User: The target is ubiquitin-related modifier 1 homolog.

Target sequence: MVRVVLEFSGGVELLFGNQKTVEADIPQNGGQLTVAEAMAWARDNLLTERPELFMKGSSVRPGVLVLVNDTDWELCGELEAAVTDGDRLTFISTLHGG

Starting binder: PSSSYYEEFSDFDIGNRVAKLLEQAIERVDDEEEREEMERLLEEFKKLLKKIENGDADERTMEEAERLFERMVEWILEQREERRRRRQ

Modelled complex:
Amino acid sequence: MVRVVLEFSGGVELLFGNQKTVEADIPQNGGQLTVAEAMAWARDNLLTERPELFMKGSSVRPGVLVLVNDTDWELCGELEAAVTDGDRLTFISTLHGG
Amino acid sequence: PSSSYYEEFSDFDIGNRVAKLLEQAIERVDDEEEREEMERLLEEFKKLLKKIENGDADERTMEEAERLFERMVEWILEQREERRRRRQ
Repeated sequence: MVRVVLEFSGGVELLFGNQKTVEADIPQNGGQLTVAEAMAWARDNLLTERPELFMKGSSVRPGVLVLVNDTDWELCGELEAAVTDGDRLTFISTLHGG
Repeated sequence: PSSSYYEEFSDFDIGNRVAKLLEQAIERVDDEEEREEMERLLEEFKKLLKKIENGDADERTMEEAERLFERMVEWILEQREERRRRRQ
């Protein structure tokens, strides 16, 4: 289990029942947990709205900024970025009506 | 009953984190005019955050902070898209 702090802001929280911060224990399935796996876990366990509003394919919908701690996930490997115990994974959008 | 604690903490903390992310993104920009423009925007946003932290924020301050926040996030996403295009 990897303890991950999931944060949703800028309208993304509306897709997750207005939860802005969730502390989650995510199984790592025998390897290094990745952002892709954490996102799939959030989709399967926390999402309360249409999944296409959060994801496109296996990635985030365009217009969603993803941070691994305080760093843009683009600099960490995006979907393949490592998520370790205590990391914060943050999803931010600009407010566009839902 | 819902708690305003989540909204206050999350809004201020997220603003500071995006400001730090913008600092990182600015360092990666080659165009001096674009860098200077975004540095000015970042400085203004930090002033607004300080007003909010100090309890000096009125409705206008909150609206401007939100506007600058959205502009910062949109700019960061545009830089990511431009980098993707260059890699193709």

All structures and binding outcomes here are computed predictions, not measurements.

The first candidate swaps Y6W and S10E into the binder's first helix. Tyr6 has no steady target contact, and Ser10 grazes target Lys20. Is predicted affinity enhanced over the parent, the best design so far?

Model: No, it is comparable, so the parent stays. Trp6 makes no lasting contact and Glu10 only brushes target Thr21, though binder Tyr5 gains a hydrogen bond to target Ser9.

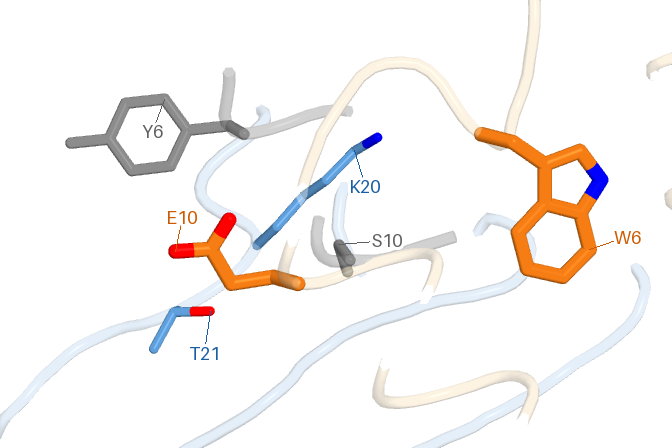
S10E and Y6W near target Lys20 and Thr21, with old side chains gray, new ones orange and target residues blue. In every panel, a dashed line is a polar contact in that particular model; the text follows the consensus of the predictions, so the two can differ.

User: Suppose R17E and E70V were present. Binder Arg17 forms salt bridges with target Glu7 and Asp70 and hydrogen bonds with Thr90 and the Asn69 backbone. Binder Glu70 rests on target Thr94. Would binding be poorer?

Model: Yes, it is predicted to be poorer. Glu17 touches only target Leu67, and Val70 loses contact. Placing a negative charge between two target acids is the likely problem, although neither swap is isolated.

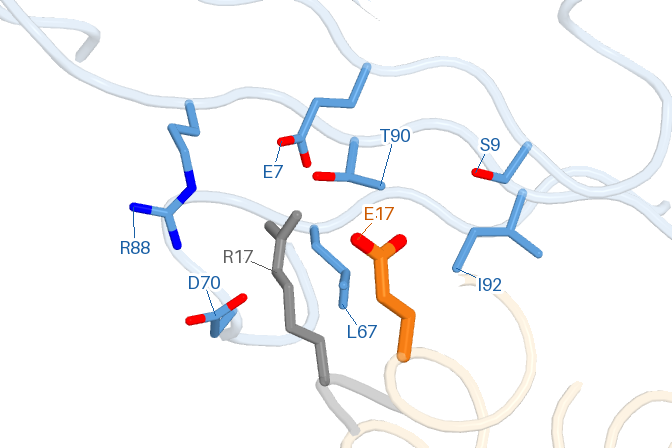
R17E amid target Glu7, Leu67, Asp70, Arg88 and Thr90.

User: Is a candidate with E7R and R87E worth synthesizing for tighter binding? Binder Glu7 makes no steady contact, and Arg87 pairs with target Glu74.

Model: Probably not; predicted binding looks unchanged. Neither new residue holds the target, but binder Arg80 picks up a salt bridge to target Glu74, which may compensate.

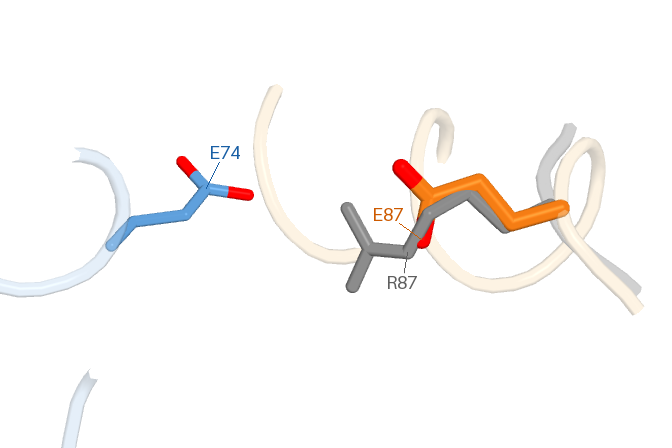
R87E near target Glu74.

User: Binder Asp13 sits near the like-charged target Glu7, and Ile76 lies against target Leu65. Do D13G and I76T enhance affinity?

Model: No, predicted affinity is comparable. Gly13 removes the repulsion and Thr76 still meets target Leu65. Binder Arg17 loses its hydrogen bonds while binder Glu7 and Glu8 gain polar contacts, so the effects may cancel.

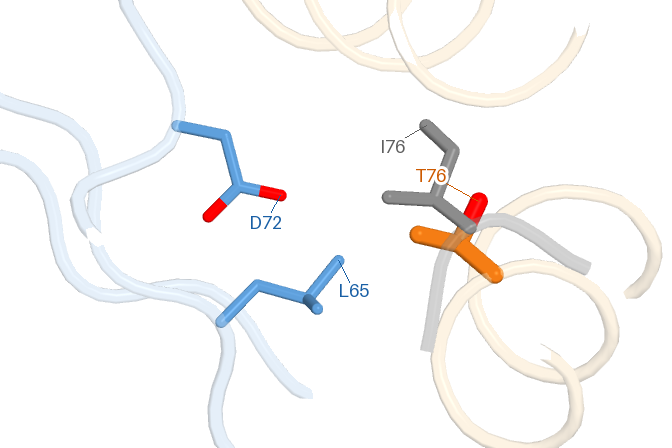
I76T beside target Leu65 and Asp72.

User: Suppose the binder carried Q24T and R87Y. Gln24 has no steady partner, and Arg87 has its bridge to target Glu74. Would it bind less well?

Model: No, it is modelled as about as good. Neither replacement engages the target, again suggesting that the Arg87 bridge is dispensable.

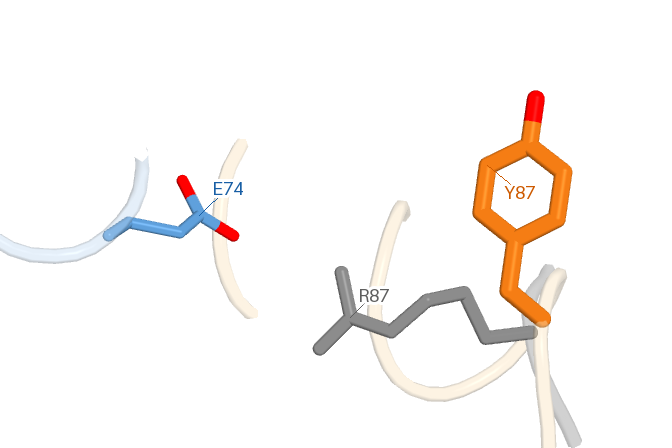
R87Y near target Glu74.

User: Are R28Y and R83K worth making? Binder Arg28 skims target Leu75, and Arg83 forms a salt bridge with target Glu74.

Model: Probably not; expected binding is unchanged. Both contacts go, but binder Arg80 again pairs with target Glu74. The arginines of this third helix seem able to cover for each other.

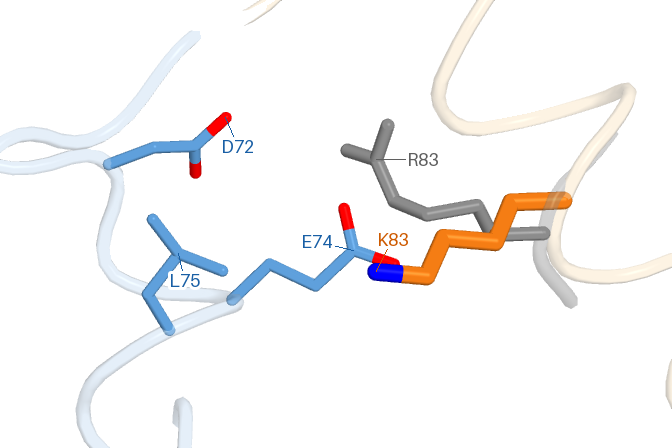
R83K near target Asp72, Glu74 and Leu75.

User: Do S10Y, L77V and R80L enhance affinity? Binder Ser10 grazes target Lys20, Leu77 covers target Gly63 and Leu65, and Arg80 pairs with target Asp72 while leaning on Glu74.

Model: No, predicted affinity is diminished, and the binder cannot be placed reliably. Shortening Leu77 and putting a hydrophobic residue beside target acids are both plausible costs, but the swaps cannot be separated.

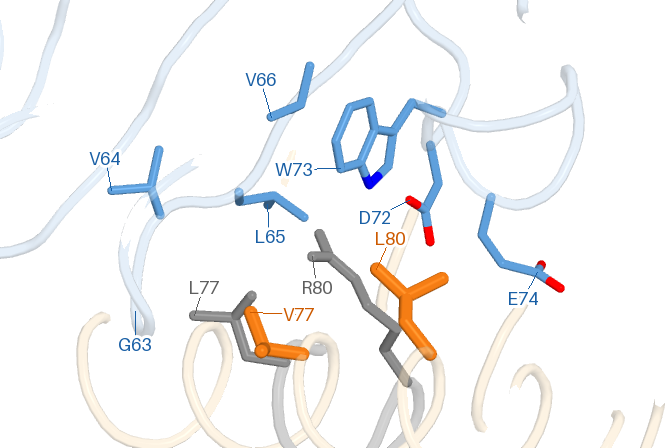
R80L and L77V near target Gly63, Leu65, Asp72 and Glu74.

User: Suppose F69Q and R80H were present. Binder Phe69 rests on target Ile92, and Arg80 meets target Asp72 and Glu74. Would this be a poorer binder?

Model: No, a better one by prediction, and it becomes the parent. Gln69 only brushes target Ile92. His80 hydrogen-bonds to target Asp72 and lies against Glu74, while binder Leu77 gains contact with target Val64. A compact polar ring may let the helix sit closer, though either swap could be responsible.

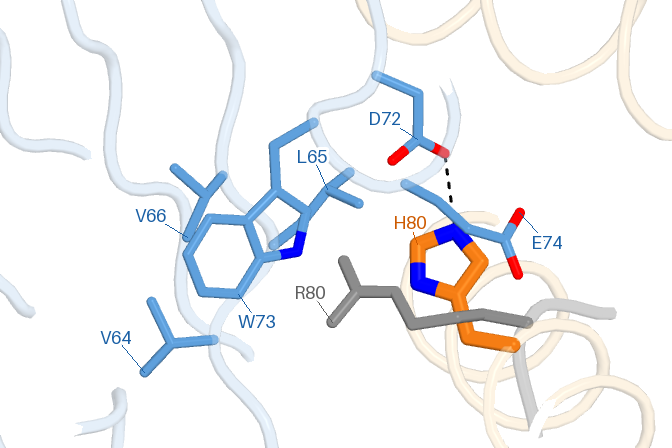
R80H among target Val64, Leu65, Asp72 and Glu74.

User: Is a candidate with S10R, K20R and R83A worth synthesizing? Binder Ser10 grazes target Lys20, binder Lys20 grazes target Asp70, and Arg83 pairs with target Glu74.

Model: No, it is predicted to bind worse. Arg10 gains a salt bridge to target Glu7 and hydrogen bonds to Thr21 and nearby backbone. Arg20 remains marginal, and binder Arg87 takes over the bridge Ala83 cannot make. These contacts do not explain the decline.

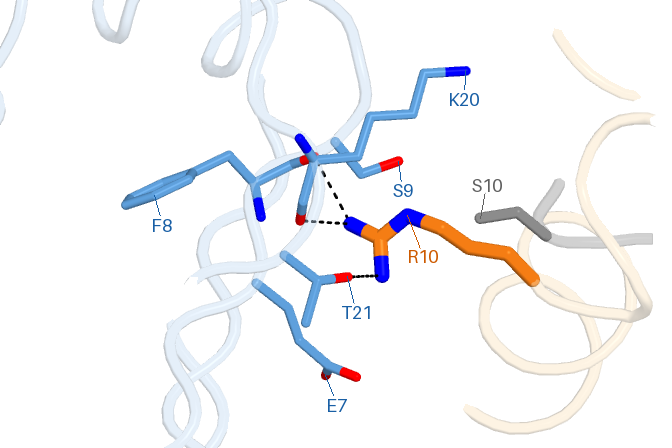
S10R beside target Glu7, Phe8, Lys20 and Thr21.

User: Binder Asp31, in a loop, and Lys51, in the second helix, have no steady target contacts. Do D31E and K51L enhance affinity?

Model: No, computed affinity is comparable. Both positions stay off the interface, which probably explains it.

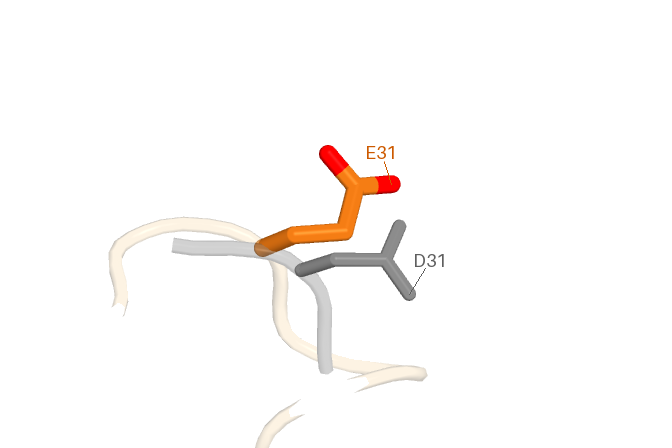
D31E, with no target residue close enough to draw.

User: Suppose S10Q and D56E were present. Binder Ser10 skims target Lys20, and Asp56 is in a loop clear of the target. Would binding suffer?

Model: No, it should be about as good, as predicted. The longer Gln10 settles against target Lys20, apparently too little to matter, and Glu56 finds no partner. Neither is kept.

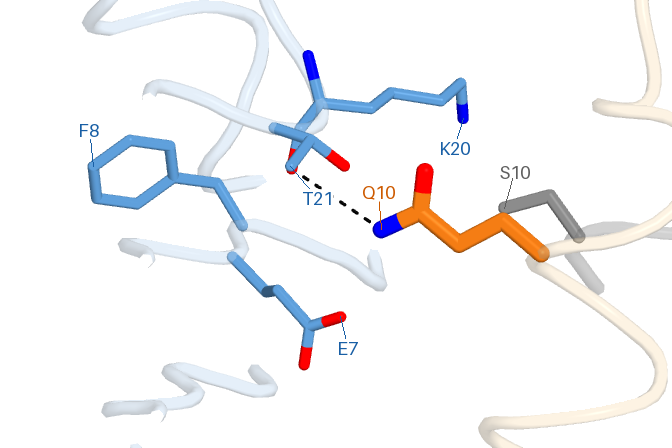
S10Q near target Glu7, Lys20 and Thr21.

User: Are R17Q and L21H worth making? Binder Arg17 bridges target Glu7 and Asp70, and Leu21 nestles against target Leu65, Leu67 and Asp72.

Model: No, predicted binding is far worse, with no dependable bound arrangement. The candidate removes the charge between the acids and puts a polar ring against the leucines. Either or both could account for the loss.

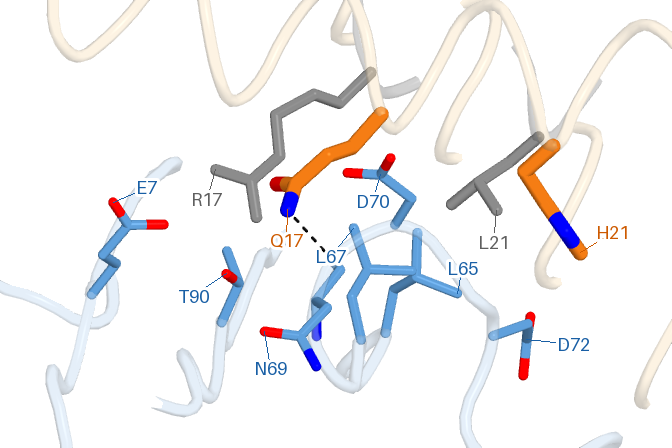
R17Q and L21H near target Glu7, Leu65, Leu67, Asp70 and Asp72.

User: Do E70N and I76F enhance affinity? In this parent, binder Glu70 lightly touches target Thr94 and Leu95, and Ile76 grazes target Leu65 and Asp72.

Model: No, modelled affinity is diminished. Asn70 remains peripheral, and Phe76 presses on target Leu65 and Asp72, while binder Arg17 loses target Leu67. The bulky ring may shift the binder, but that is uncertain.

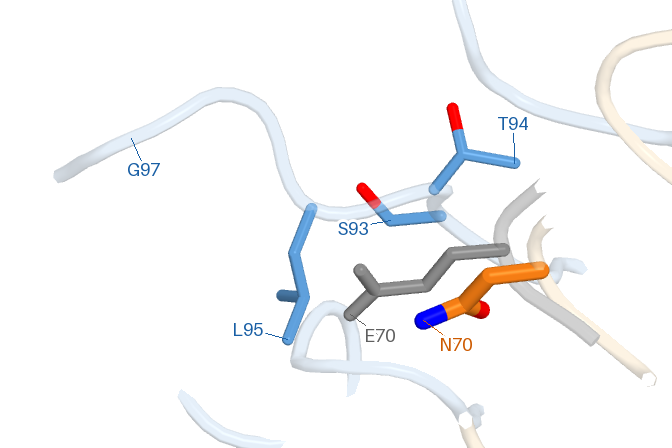
E70N near target Ser93, Thr94 and Leu95.

User: Suppose E7Y and Q69F were present. Binder Glu7 brushes target Lys20, and Gln69 brushes target Ile92. Would binding be poorer?

Model: No, it is predicted to be about as good. Tyr7 makes only glancing contacts, Phe69 regains target Ile92, and binder Glu74 loses target Thr94. Restoring phenylalanine with little effect hints that His80 drove the earlier gain.

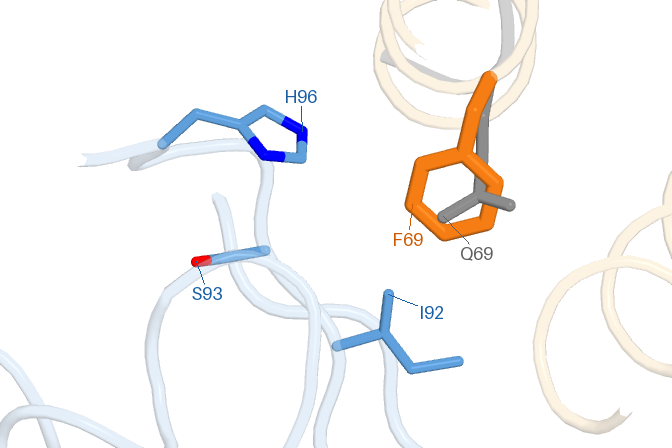
Q69F near target Ile92, Ser93 and His96.

User: Is S10Q with L21V worth synthesizing? Binder Ser10 grazes target Lys20, and Leu21 contacts target Leu65, Leu67 and Asp72.

Model: Yes, likely worth it: predicted binding improves, making this the parent. Gln10 lies along target Lys20 and hydrogen-bonds to Thr21. Val21 gives up target Leu65 but keeps Leu67 and Asp72. Since S10Q made little difference before, the smaller hydrophobic side chain probably helps, alone or together with Gln10.

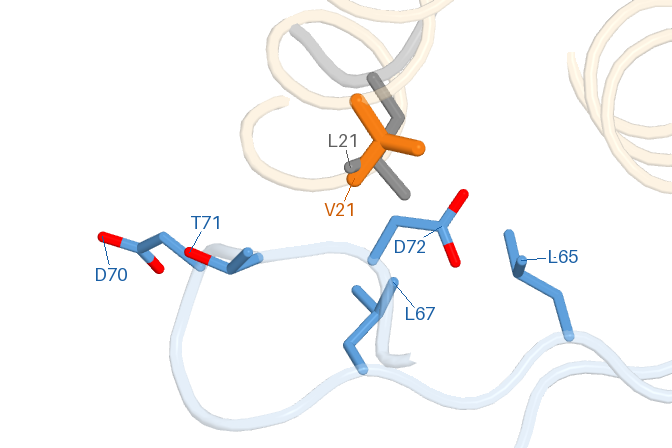
L21V beside target Leu65, Leu67 and Asp72.

User: Do Q10Y, K20Y and Q69M enhance affinity? Binder Gln10 holds target Lys20 and Thr21, binder Lys20 now pairs with target Asp70, and Gln69 skims target Ile92.

Model: No, expected affinity is comparable. Tyr10 and Met69 lose contact, and Tyr20 merely brushes target Asp70. Binder Arg17 regains its hydrogen bond to the target's Asn69 backbone, but the lost contacts seem inessential anyway.

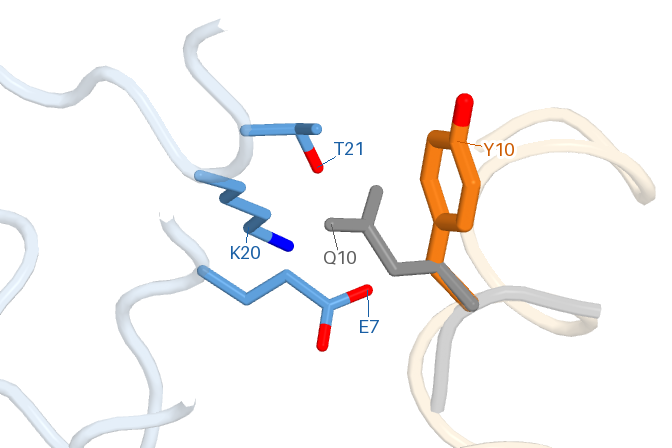
Q10Y near target Glu7, Lys20 and Thr21.

User: Suppose R17K, Q24V and E70A were present. Binder Arg17 pairs with target Glu7, hydrogen-bonds to Thr90 and leans on Asp70. Binder Gln24 grazes target Leu75, and Glu70 grazes target Thr94 through His96. Would binding be poorer?

Model: No, it is predicted to be better, and this becomes the parent. Lys17 gives up target Thr90 but bridges both Glu7 and Asp70 and rests on Leu67. Val24 and Ala70 make only light contact. The slimmer positive side chain may fit better between the acids, though no swap is isolated.

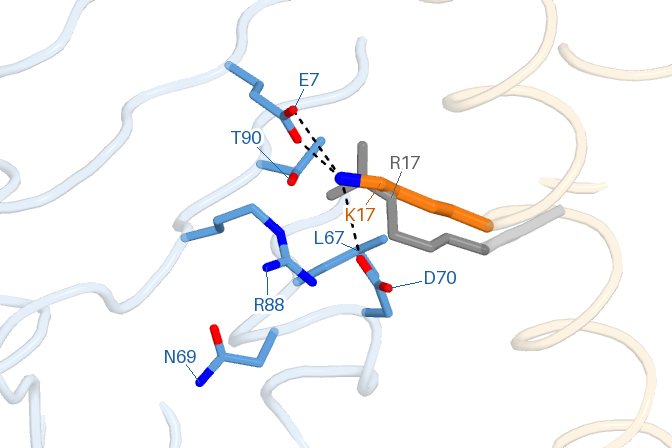
R17K amid target Glu7, Leu67, Asp70, Arg88 and Thr90.

User: Are L22Q, D30T and D31E worth making? Binder Leu22, in the first helix, and loop residues Asp30 and Asp31 have no steady target contacts.

Model: Probably not; predicted binding looks unchanged. The replacements also stay clear of the target. Binder Asp11 loses its salt bridge to target Lys20 without evident cost.

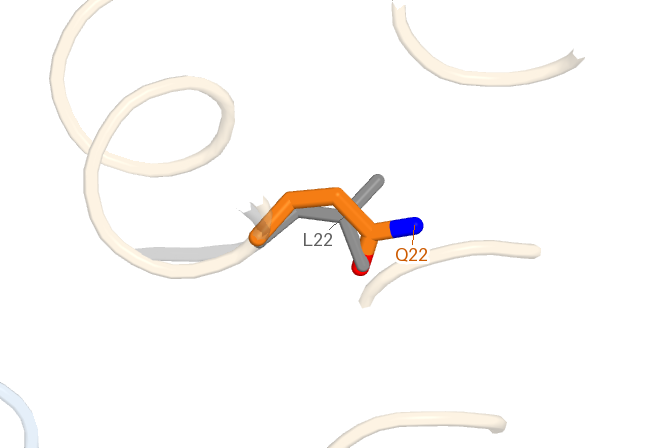
L22Q, with no target residue close enough to draw.

User: Do N16L, E66R and E74A enhance affinity? Binder Asn16 has no steady partner, Glu66 brushes target His96, and binder Glu74 rests on target Thr94.

Model: No, computed affinity is comparable, so the parent stays. Leu16 makes no contact, Arg66 still only brushes target His96, and Ala74 loosens the contact with target Thr94. This edge appears tolerant.

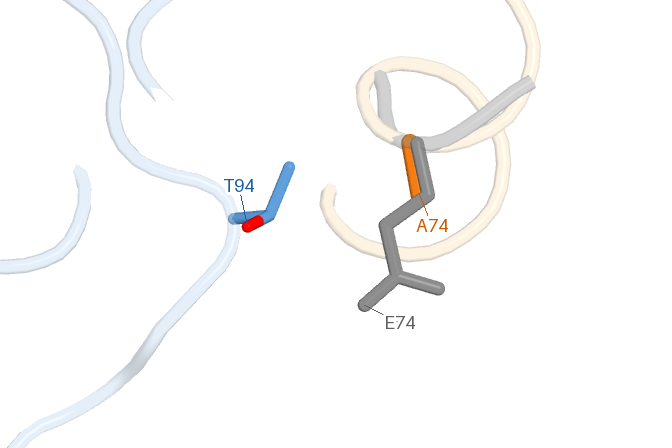
E74A beside target Thr94.

User: Which design is best overall, and what does this target want?

Model: The best carries S10Q, R17K, L21V, Q24V, F69Q, E70A and R80H. It is predicted to bind far better than the start, with a confidently modelled interface.

Final binder: PSSSYYEEFQDFDIGNKVAKVLEVAIERVDDEEEREEMERLLEEFKKLLKKIENGDADERTMEEAERLQARMVEWILEQHEERRRRRQ

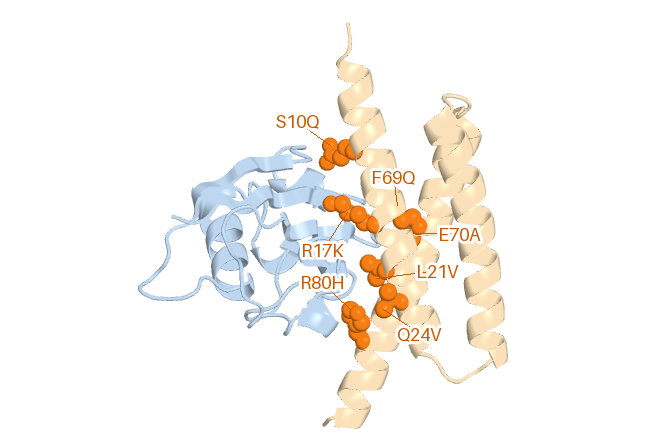
The final complex, with the target pale blue, the binder pale orange and changed side chains as orange spheres.

The predictions favor a positive residue at binder position 17, between target Glu7 and Asp70; the best design uses lysine. They favor a compact hydrophobic residue at 21 against target Leu67, and a polar one such as histidine at 80 to engage target Asp72. Binder Ile14 covers target Ile92, while Val73, Ile76 and Leu77 surround target Leu65, though 76 tolerates threonine. Binder Gln10 and a positive residue near target Glu74 add contacts at the rim, where individual residues seem replaceable.

The predictions argue against acidic or neutral residues at binder position 17, histidine at 21, phenylalanine at 76, and valine at 77 with leucine at 80, although each came with other swaps. Extra contacts alone do not ensure better predicted binding, and swaps away from the interface change little.